Side-chain replacements in a nanobody modelled against Rv1514c

A binder at this site on Rv1514c, an uncharacterized glycosyltransferase from Mycobacterium tuberculosis, faces a mixed chemical surface. Acidic and basic side chains lie among hydrophobic ones on helices and adjoining loops, so covering the nonpolar groups means accommodating charges of both signs. Nothing here is measured in a laboratory: the structures are computed, and each effect is judged from the modelled interface.

Target sequence: MTSAPTVSVITISFNDLDGLQRTVKSVRAQRYRGRIEHIVIDGGSGDDVVAYLSGCEPGFAYWQSEPDGGRYDAMNQGIAHASGDLLWFLHSADRFSGPDVVAQAVEALSGKGPVSELWGFGMDRLVGLDRVRGPIPFSLRKFLAGKQVVPHQASFFGSSLVAKIGGYDLDFGIAADQEFILRAALVCEPVTIRCVLCEFDTTGVGSHREPSAVFGDLRRMGDLHRRYPFGGRRISHAYLRGREFYAYNSRFWENVFTRMSK

Starting nanobody sequence: EVQLQASGGGLVQAGGSLRLSCAASRSPGSPKIMGWYRQAPGKQRELVASITFFGDAEYPDSVKGRFAISRDNAENTVYLQMNSLKPEDTAVYYCNTRTYSRRDFWGQGTQVTVSS

This is the structural model for those sequences.
Amino acid sequence: MTSAPTVSVITISFNDLDGLQRTVKSVRAQRYRGRIEHIVIDGGSGDDVVAYLSGCEPGFAYWQSEPDGGRYDAMNQGIAHASGDLLWFLHSADRFSGPDVVAQAVEALSGKGPVSELWGFGMDRLVGLDRVRGPIPFSLRKFLAGKQVVPHQASFFGSSLVAKIGGYDLDFGIAADQEFILRAALVCEPVTIRCVLCEFDTTGVGSHREPSAVFGDLRRMGDLHRRYPFGGRRISHAYLRGREFYAYNSRFWENVFTRMSK
Amino acid sequence: EVQLQASGGGLVQAGGSLRLSCAASRSPGSPKIMGWYRQAPGKQRELVASITFFGDAEYPDSVKGRFAISRDNAENTVYLQMNSLKPEDTAVYYCNTRTYSRRDFWGQGTQVTVSS
């Protein structure tokens, strides 16, 4: 193999020097025969982060430290500085699970068409929760129904695919990553890897959302793209409202049992 | 902000055809529903056609089968092909884009007049 794809790793950072250092270490530990472009978009964290980024040897392909419009604005700025064939978003405090992750992802795409037109995902480990996440096989129907969540940090996207679908929509808030993934899935099926590709640090990050927010976002994503898991808007929305109701009742009973047994 | 520039209106005989186009300025990569609305004098603005980023179109019964919406995402442009035009199609036609949070951006109207 005389020509390997360039992989652009995009890291966003804000007020988390320790997490940033762990992320950078895991990227630099990758054993990959192609080029890795590491791009760091820091949201104006201060002098210690600037000193760290400016002092790294070897340097980054690009870095900046300045106020931004939040995580998805920073990710879009990272896309604008990326020149690789494949884009990978790995944010501060998250890390690749081992030294061969990038090579594994590129190999999985090999022979399936131009890498820049494809996308895929593997599994992530939710370190704080000791859980592994990775909906394989992928089902667009299950994704739209809220039965699959694709781990964004374990996902990788061809640069031409990203140009075709556009960047993250800042109006989506927390759901912008899953809406971006929905757009990718509407272009082509993902290549899936039944391996843990990244460690996702959930300690100190609110990873749970109210069911009304989660299922509201699923309904809005379906309406935006007119894609529904059960053939029509009314049936699919009723299903999602039923899921929302069940999720609230499950929390209630867990809380009651916890109080009673302690 | 998104700027929308519509063109292609004019005067046409009943039974004729027109093609409207609307180019949107490039903006942050927001996925948007694009569409066409119309407003006749003394009437409310009404939806004529809408289309998702990936090409799923919706039409009211009044134009279904006669009008076709399409979009070119590379050119950030939406089109409305209007066939079998009737005098009741006479209106100012507006292109529109709607965000996920239901914020609307509107173009300048273009007059369509269908003579009997």
């Amino acid at each position: 193999m005389t020509s390997a794809p360039t992989v652009s790793v995009i890291t966003i950072s804000f007020n988390d020097l320790d997490g940033l250092q762990r992320t950078v270490k895991s990227v630099r530990a990758q054993r990959y025969r192609g080029r890795i472009e590491h791009i760091v978009i820091d949201g104006g964290s201060g002098d210690d982060v600037v000193a760290y980024l400016s002092g790294c040897e070897p340097g980054f392909a690009y870095w900046q430290s300045e106020p931004d419009g939040g995580r998805y604005d920073a990710m879009n700025q990272g896309i604008a500085h990326a020149s690789g064939d494949l884009l990978w978003f790995l944010h501060s405090a998250d890390r690749f699970s081992g030294p061969d992750v990038v090579a594994q992802a590129v190999e999985a795409l090999s022979g399936k068409g131009p890498v820049s037109e494809l996308w895929g995902f593997g599994m992530d480990r939710l370190v704080g929760l000791d859980r592994v996440r990775g909906p394989i096989p992928f089902s667009l129907r299950k994704f739209l129904a809220g039965k699959q969540v694709v781990p964004h940090q374990a996902s990788f996207f061809g640069s031409s695919l990203v140009a075709k679908i556009g960047g993250y929509d800042l109006d989506f808030g927390i759901a912008a990553d899953q809406e971006f993934i929905l757009r990718a899935a509407l272009v082509c099926e993902p290549v899936t890897i039944r391996c843990v590709l990244c460690e996702f640090d959930t300690t100190g990050v609110g990873s749970h959302r109210e069911p009304s927010a989660v299922f509201g976002d699923l309904r809005r994503m379906g309406d935006l793209h007119r894609r529904y898991p059960f053939g029509g808007r009314r049936i699919s929305h009723a299903y999602l409202r039923g899921r929302e109701f069940y999720a609230y009742n499950s929390r209630f009973w867990e809380n009651v049992f916890t109080r009673m047994s302690k | 902000e998104v700027q929308l520039q519509a063109s292609g209106g004019g005067l046409v005989q009943a039974g004729g055809s027109l093609r409207l186009s609307c180019a949107a300025s490039r903006s942050p990569g927001s996925p948007k529903i694009m569409g066409w609305y119309r407003q006749a004098p003394g009437k409310q603005r009404e939806l004529v056609a809408s289309i998702t980023f990936f090409g799923d179109a919706e039409y009211p019964d009044s134009v279904k089968g006669r009008f076709a919406i399409s979009r070119d995402n590379a050119e950030n442009t939406v089109y409305l092909q209007m066939n079998s035009l009737k005098p009741e199609d006479t209106a100012v036609y507006y292109c529109n884009t709607r965000t996920y949070s239901r914020r609307d951006f509107w173009g300048q109207g273009t007059q369509v007049t269908v003579s009997s």

Numbering runs sequentially along each chain and follows no antibody scheme. Every replacement is in the binder, and each trial is compared with the parent, the best design up to that point.

In the starting model, the binder's CDR1 brings Pro31 against the target's Asp169, Glu179, Arg183 and Leu224. From CDR2, Phe53 and Phe54 cover largely nonpolar target surface, while Ser50, Thr52, Asp56 and Glu58 gather around the target's Arg226. From CDR3, Tyr100 rests on the target's Phe172, Arg220 and Leu224.

In trial 1, what P31L and D56S do to predicted binding is weaken it greatly. No reliable pose emerges. The binder gives up both the compact Pro31 ring and the Asp56 carboxylate that pairs with the target's Arg227, and either loss could be responsible.

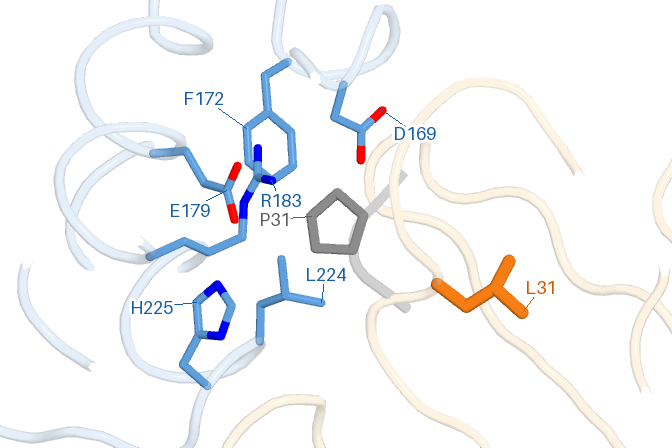
P31L laid onto the parent's pose near target Asp169, Glu179, Arg183 and Leu224, with the old side chain gray, the new one orange and target residues blue. Here and below, any dashes link polar atoms that lie close in one sampled model; the discussion ignores those that don't recur across predictions.

Trial 2, D56W, falls far short of the parent in prediction and yields no dependable complex. In the parent, the binder's Asp56 makes a backbone hydrogen bond with the target's Arg226 as well as the salt bridge to Arg227. Tryptophan removes the charge and adds a large ring, which may be hard to fit beside this basic loop.

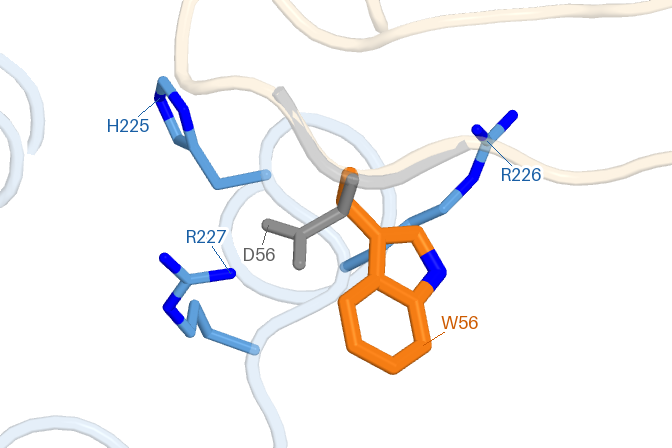
D56W laid onto the parent's pose beside target His225, Arg226 and Arg227.

Predicted binding after G29Y, F53I, D56S and Y100W, in trial 3, is much weaker, with the binder's placement uncertain. Its Gly29 only grazed the target, but Phe53 lay against the target's Ile165, and Tyr100 hydrogen-bonded to the target's Asp217. Tryptophan lacks the tyrosine hydroxyl and serine again removes the Asp56 charge, so there are several possible causes.

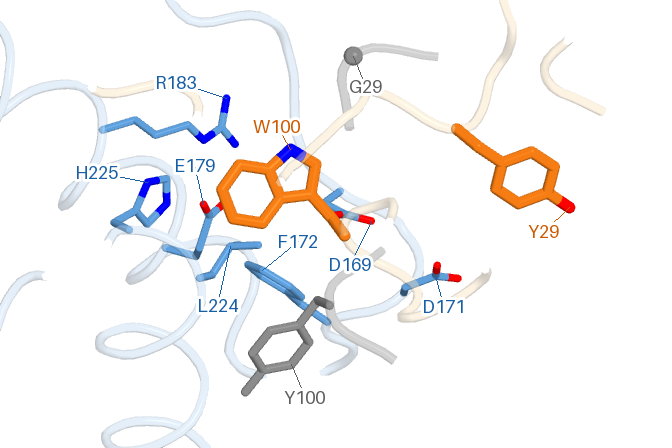
Y100W and G29Y laid onto the parent's pose, with target Asp169, Asp171, Phe172 and Leu224.

What S30R and R98K do in trial 4 is strengthen predicted binding. The binder's Ser30 scarcely reached the target's Asp169, whereas the longer Arg30 lies against Gly167 and Asp169 and hydrogen-bonds to the Tyr168 backbone. Lys98, in CDR3, just brushes the target's Leu224, where arginine made no steady contact.

The binder's Lys32 also gains salt bridges to the target's Asp169 and Glu179, although it comes close to the like-charged Arg183, and Pro31 and Thr52 lose some packing. The new pairing with acids plausibly helps, but neither replacement is tested alone. Both are carried forward.

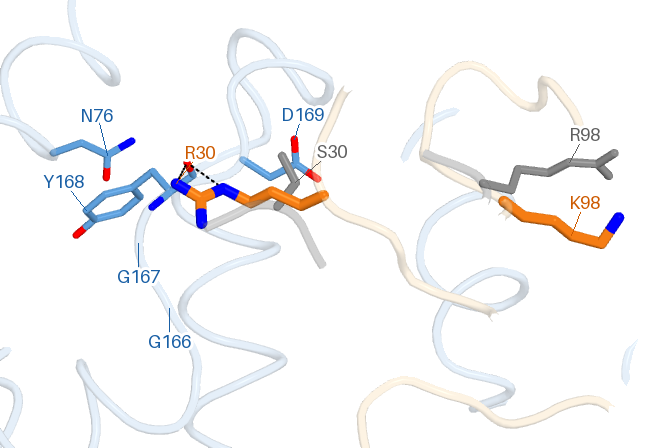
S30R and R98K, with target Gly166, Gly167, Tyr168 and Asp169.

Trial 5, combining K32R and S50T, greatly underperforms this new parent in the model, and no trustworthy pose is found. Both changes look conservative. Threonine retains the kind of hydroxyl with which Ser50 bonds to the target's Arg226, and arginine retains the charge of Lys32. Its broader guanidinium group may fit poorly between the target's acids and Arg183, though the pair leaves this unresolved.

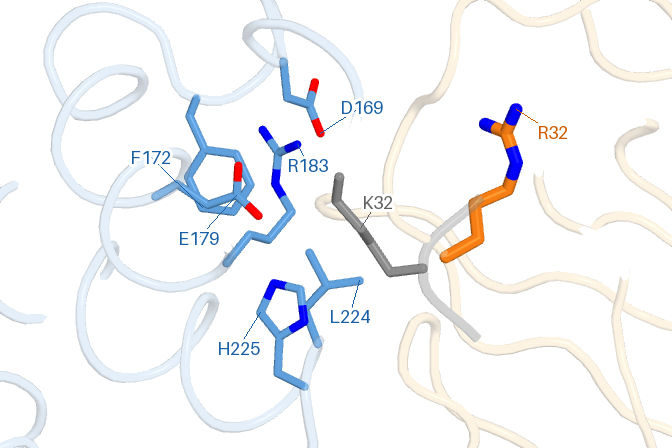
K32R among target Asp169, Glu179, Arg183 and Leu224.

After K32Y and T52H, in trial 6, expected binding is far weaker and the complex is poorly defined. Tyrosine cannot reproduce the Lys32 salt bridges to the target's Asp169 and Glu179. Histidine puts a ring where the small Thr52 sat against the target's Arg226. Lost charge, added bulk or both could account for the result.

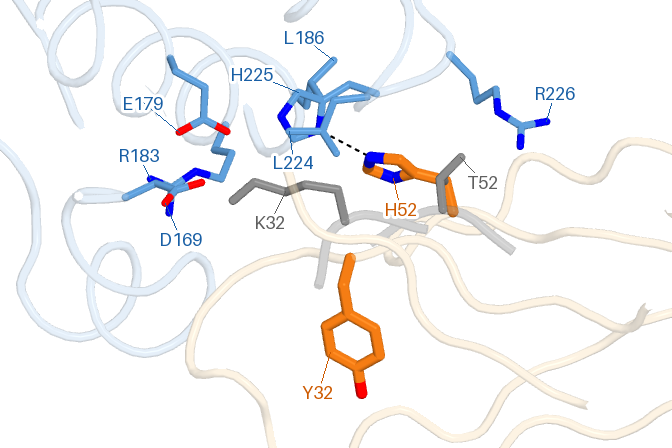
K32Y and T52H, with target Asp169, Glu179, His225 and Arg226.

The effect of G29I, R30G, S50T and R102I in trial 7 is to strengthen predicted binding, and the pose shifts. Ile29, Gly30 and Ile102 make no steady target contact, so the Arg30 interactions are gone, while Thr50 keeps the hydrogen bond to the target's Arg226. The binder's Pro31 now lies against the target's Asp169, Glu179 and Arg183. Its Lys32 leaves Glu179, Leu224 and the like-charged Arg183, and pairs with Asp169 and Asp171.

Removing the binder's Arg102 also ends a close approach to the target's Arg220. Relief of repulsion is a reasonable inference, but no single replacement can take the credit. All four enter the parent, and the tolerance of Thr50 here casts suspicion on K32R in trial 5.

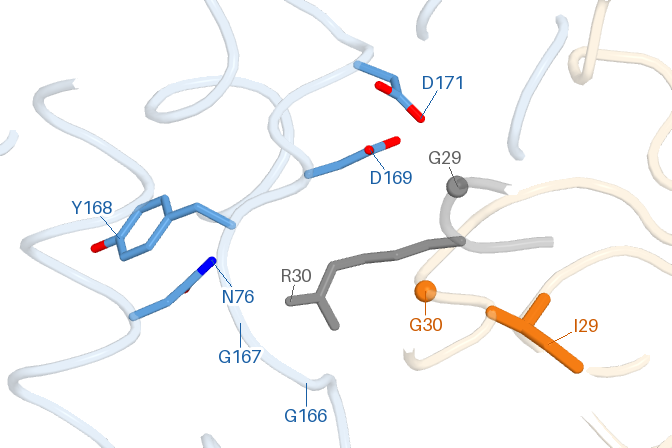
R30G and G29I near target Gly167, Tyr168, Asp169 and Asp171.

Trial 8, F53L with F54D, is computed to perform far below the parent and gives no credible pose. The binder's Phe53 covered the target's Ile165 and Arg183, and Phe54 covered Arg183, Leu186, Val187 and His225. Leucine offers less surface, and aspartate brings a charge to a largely hydrophobic patch, where shedding its water is likely to be costly.

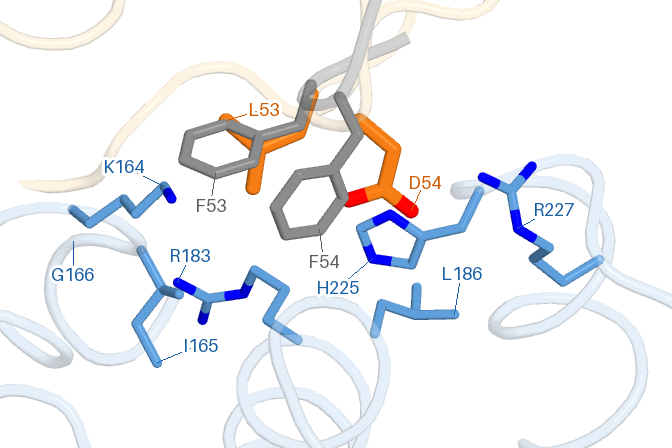
F54D and F53L laid onto the parent's pose near target Ile165, Arg183, Leu186 and His225.

Modelled binding after P31E and F54Q, in trial 9, is much weaker, again without a settled pose. Glutamate replaces a proline that packed against the target's Asp169 and Glu179, inviting repulsion despite the nearby Arg183. Glutamine is neutral but offers little of the nonpolar face that Phe54 presented to the target's Leu186 and Val187. Their contributions cannot be separated.

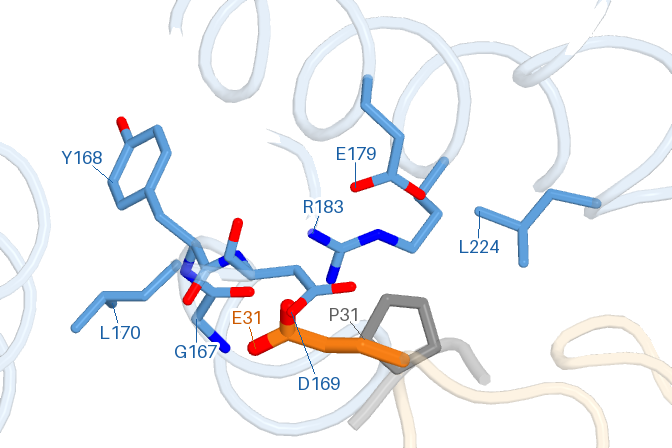
P31E laid onto the parent's pose among target Asp169, Glu179, Arg183 and Leu224.

What T50I does in trial 10 is sharply weaken predicted binding. Isoleucine is branched like threonine but has no hydroxyl, and the hydrogen bond to the target's Arg226 dwindles to a glancing contact. The binder's Phe53 picks up the target's Lys164, but Lys32 loses its salt bridges to Asp169 and Asp171. This lone replacement suggests that the hydroxyl, present in both serine and threonine, helps position the wider interface.

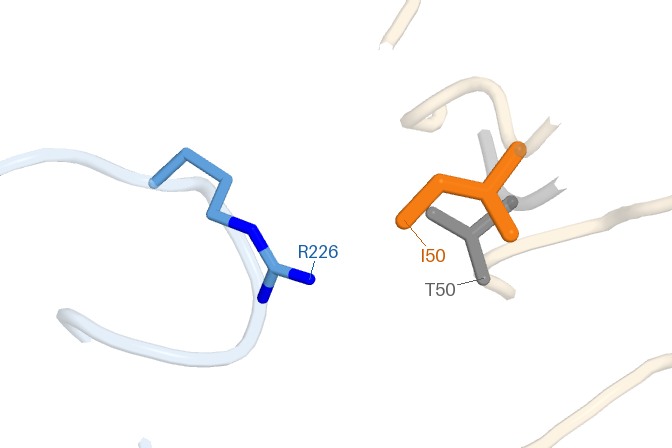
T50I beside target Arg226.

Trial 11, P31H with T52Q, trails the parent by a wide margin in prediction, and the binder cannot be placed with confidence. Both new side chains are larger. The old ones fitted closely, Pro31 against the target's Asp169, Glu179 and Arg183, and Thr52 against His225 and Arg226, so crowding at either is plausible.

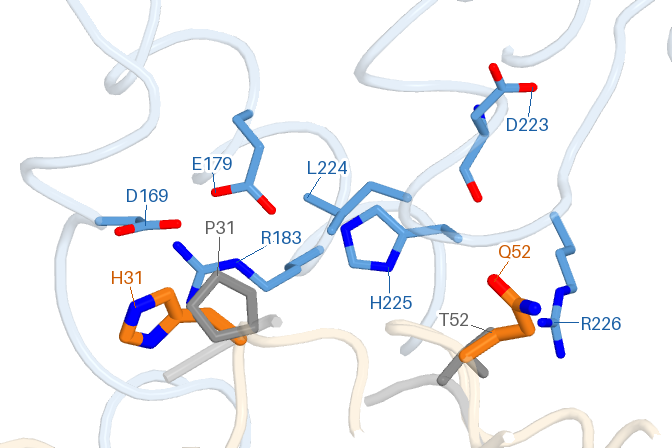
P31H and T52Q laid onto the parent's pose, with target Asp169, Glu179, Arg183, His225 and Arg226.

Predicted binding after I102G, in trial 12, is stronger, and the replacement is kept. Neither isoleucine nor glycine at this CDR3 position touches the target steadily, so the contacts do not explain the gain. Greater freedom in the loop backbone is one possibility.

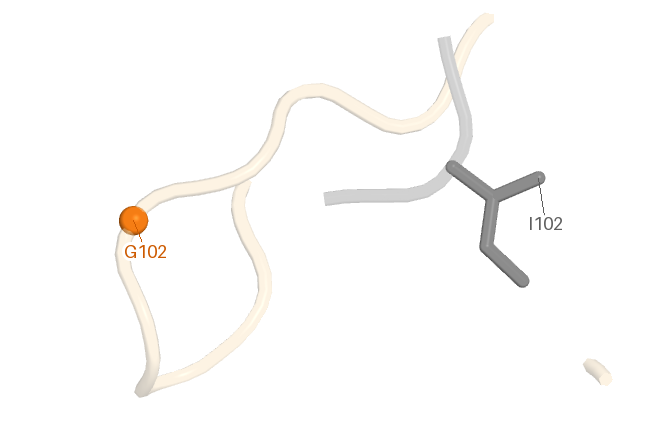
I102G, with the old binder laid onto the new pose and no target residue close enough to draw.

In trial 13, P31R greatly weakens the binding expected from the model. Arginine hydrogen-bonds to the backbone of the target's Gly167, but gives up proline's packing on Asp169, Glu179 and Leu224 and lies against the like-charged Arg183. The binder's neighboring Lys32 also loses its salt bridge to Asp169 and its packing on Asp171. The new hydrogen bond apparently cannot offset these costs.

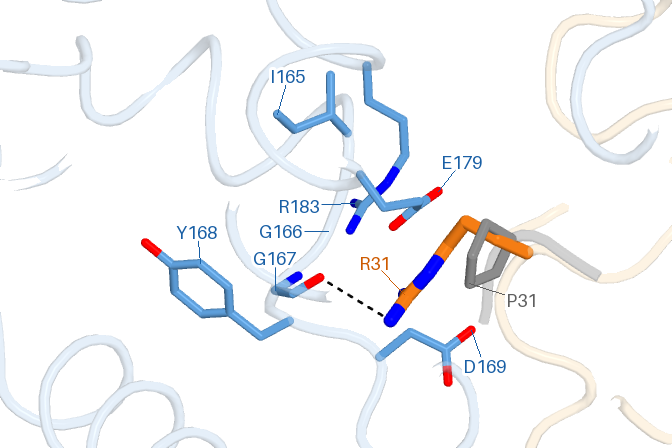
P31R near target Gly167, Asp169, Glu179 and Arg183.

Trial 14, comprising I29V, T52K, F54Y and D56N, ranks far below the parent in prediction and produces no convincing pose. The binder's Ile29 was peripheral, and Asp56 by now contributed only its backbone bond to the target's Arg226. Lys52 would bring positive charge toward that arginine, and Tyr54 would add a hydroxyl near the target's Leu186 and Val187. Both are plausible liabilities, though neither is isolated.

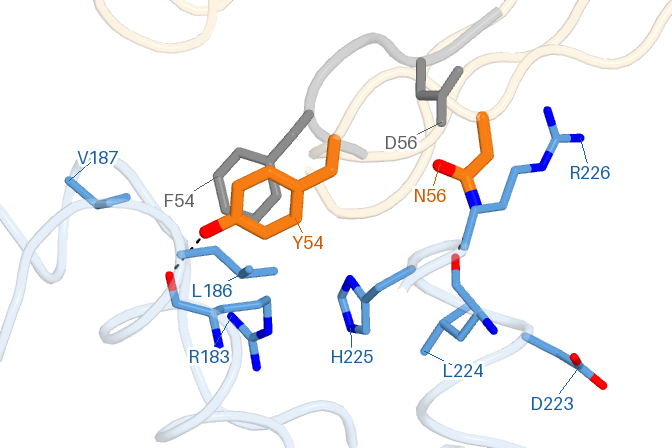
F54Y and D56N, with target Arg183, Leu186, Val187, His225 and Arg226.

Computed binding after P31M, T50D, T52I and Y100W, in trial 15, is much weaker, and the pose is unresolved. The binder's Tyr100 had been hydrogen-bonding to the target's Asp169 and packing on Asp171, Phe172 and Leu224. The set removes its hydroxyl, those of Thr50 and Thr52, and the proline ring. Asp50 could in principle pair with the target's Arg226, but any such benefit is hidden.

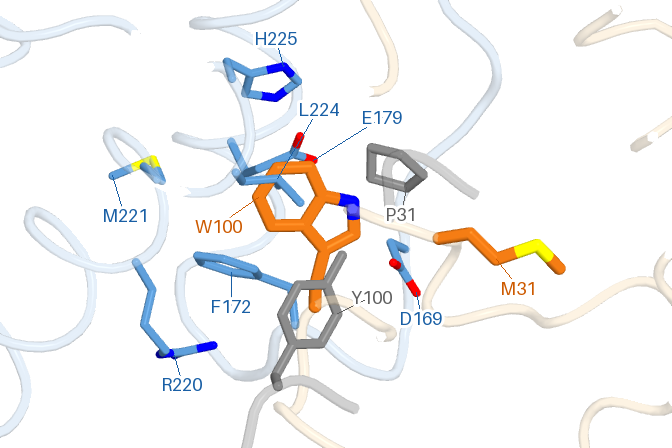
Y100W and P31M laid onto the parent's pose, with target Asp169, Phe172, Glu179 and Leu224.

What P31F does to predicted binding in trial 16 is weaken it, plainly though less severely than P31R. Phenylalanine retains contact with the target's Asp169 and Arg183 and adds Gly166, but loses Glu179 and Leu224. The binder's Lys32 again loses its Asp169 salt bridge and Asp171 packing. Since charged and neutral replacements share this effect, proline's compact shape or backbone constraint probably helps position Lys32.

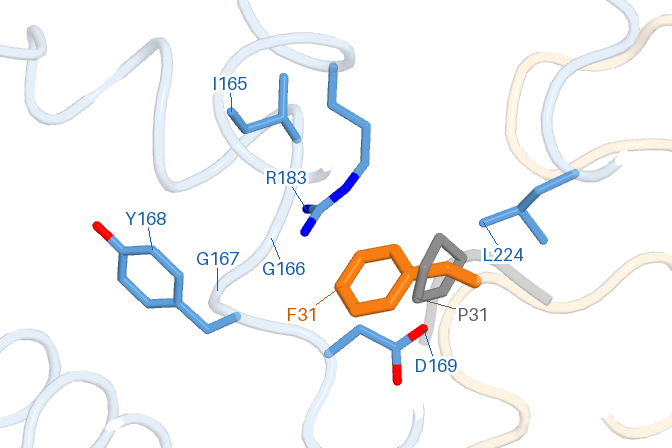
P31F near target Gly166, Asp169, Arg183 and Leu224.

The best design overall is that of trial 12, which differs from the start by G29I, S30G, S50T, R98K and R102G. Its interface is modelled with confidence, and its predicted binding is far stronger than the starting design's.

Final nanobody sequence: EVQLQASGGGLVQAGGSLRLSCAASRSPIGPKIMGWYRQAPGKQRELVATITFFGDAEYPDSVKGRFAISRDNAENTVYLQMNSLKPEDTAVYYCNTKTYSGRDFWGQGTQVTVSS

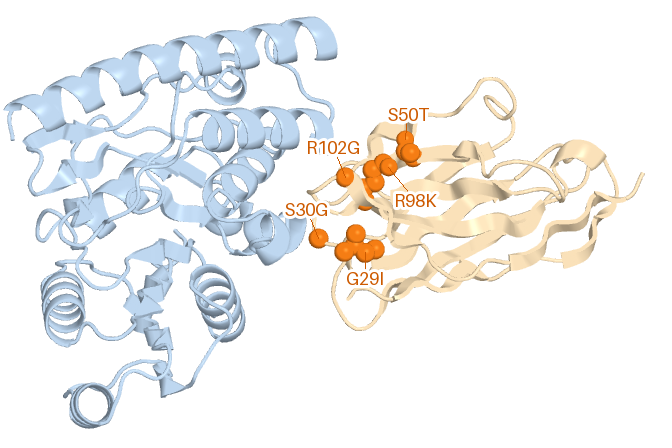
The whole final complex, with the target pale blue, the binder pale orange and side chains that differ from the start as orange spheres.

The predictions favor a binder with proline at 31 against the target's Asp169, Glu179, Arg183 and Leu224, and a hydroxyl at 50 bonding to Arg226. Single replacements support both preferences. The favored model also has Lys32 paired with the target's Asp169 and Asp171, Ile33 on Leu224, phenylalanines at 53 and 54 over Ile165, Arg183, Leu186 and Val187, and Tyr100 bonding to Asp169 while covering Phe172. The binder's small Thr52 and acidic Asp56 and Glu58 complete the setting for the target's Arg226.

The predictions disfavor large side chains at binder position 31, isoleucine at 50 and tryptophan at 56. On the weaker evidence of combined replacements, they also argue against replacing Lys32 or Tyr100, enlarging Thr52, making position 54 polar, or placing positive charge near the target's arginines. The gains come from sets that leave the central side-chain chemistry intact and alter the loop positions around it, with glycine preferred to isoleucine at 102.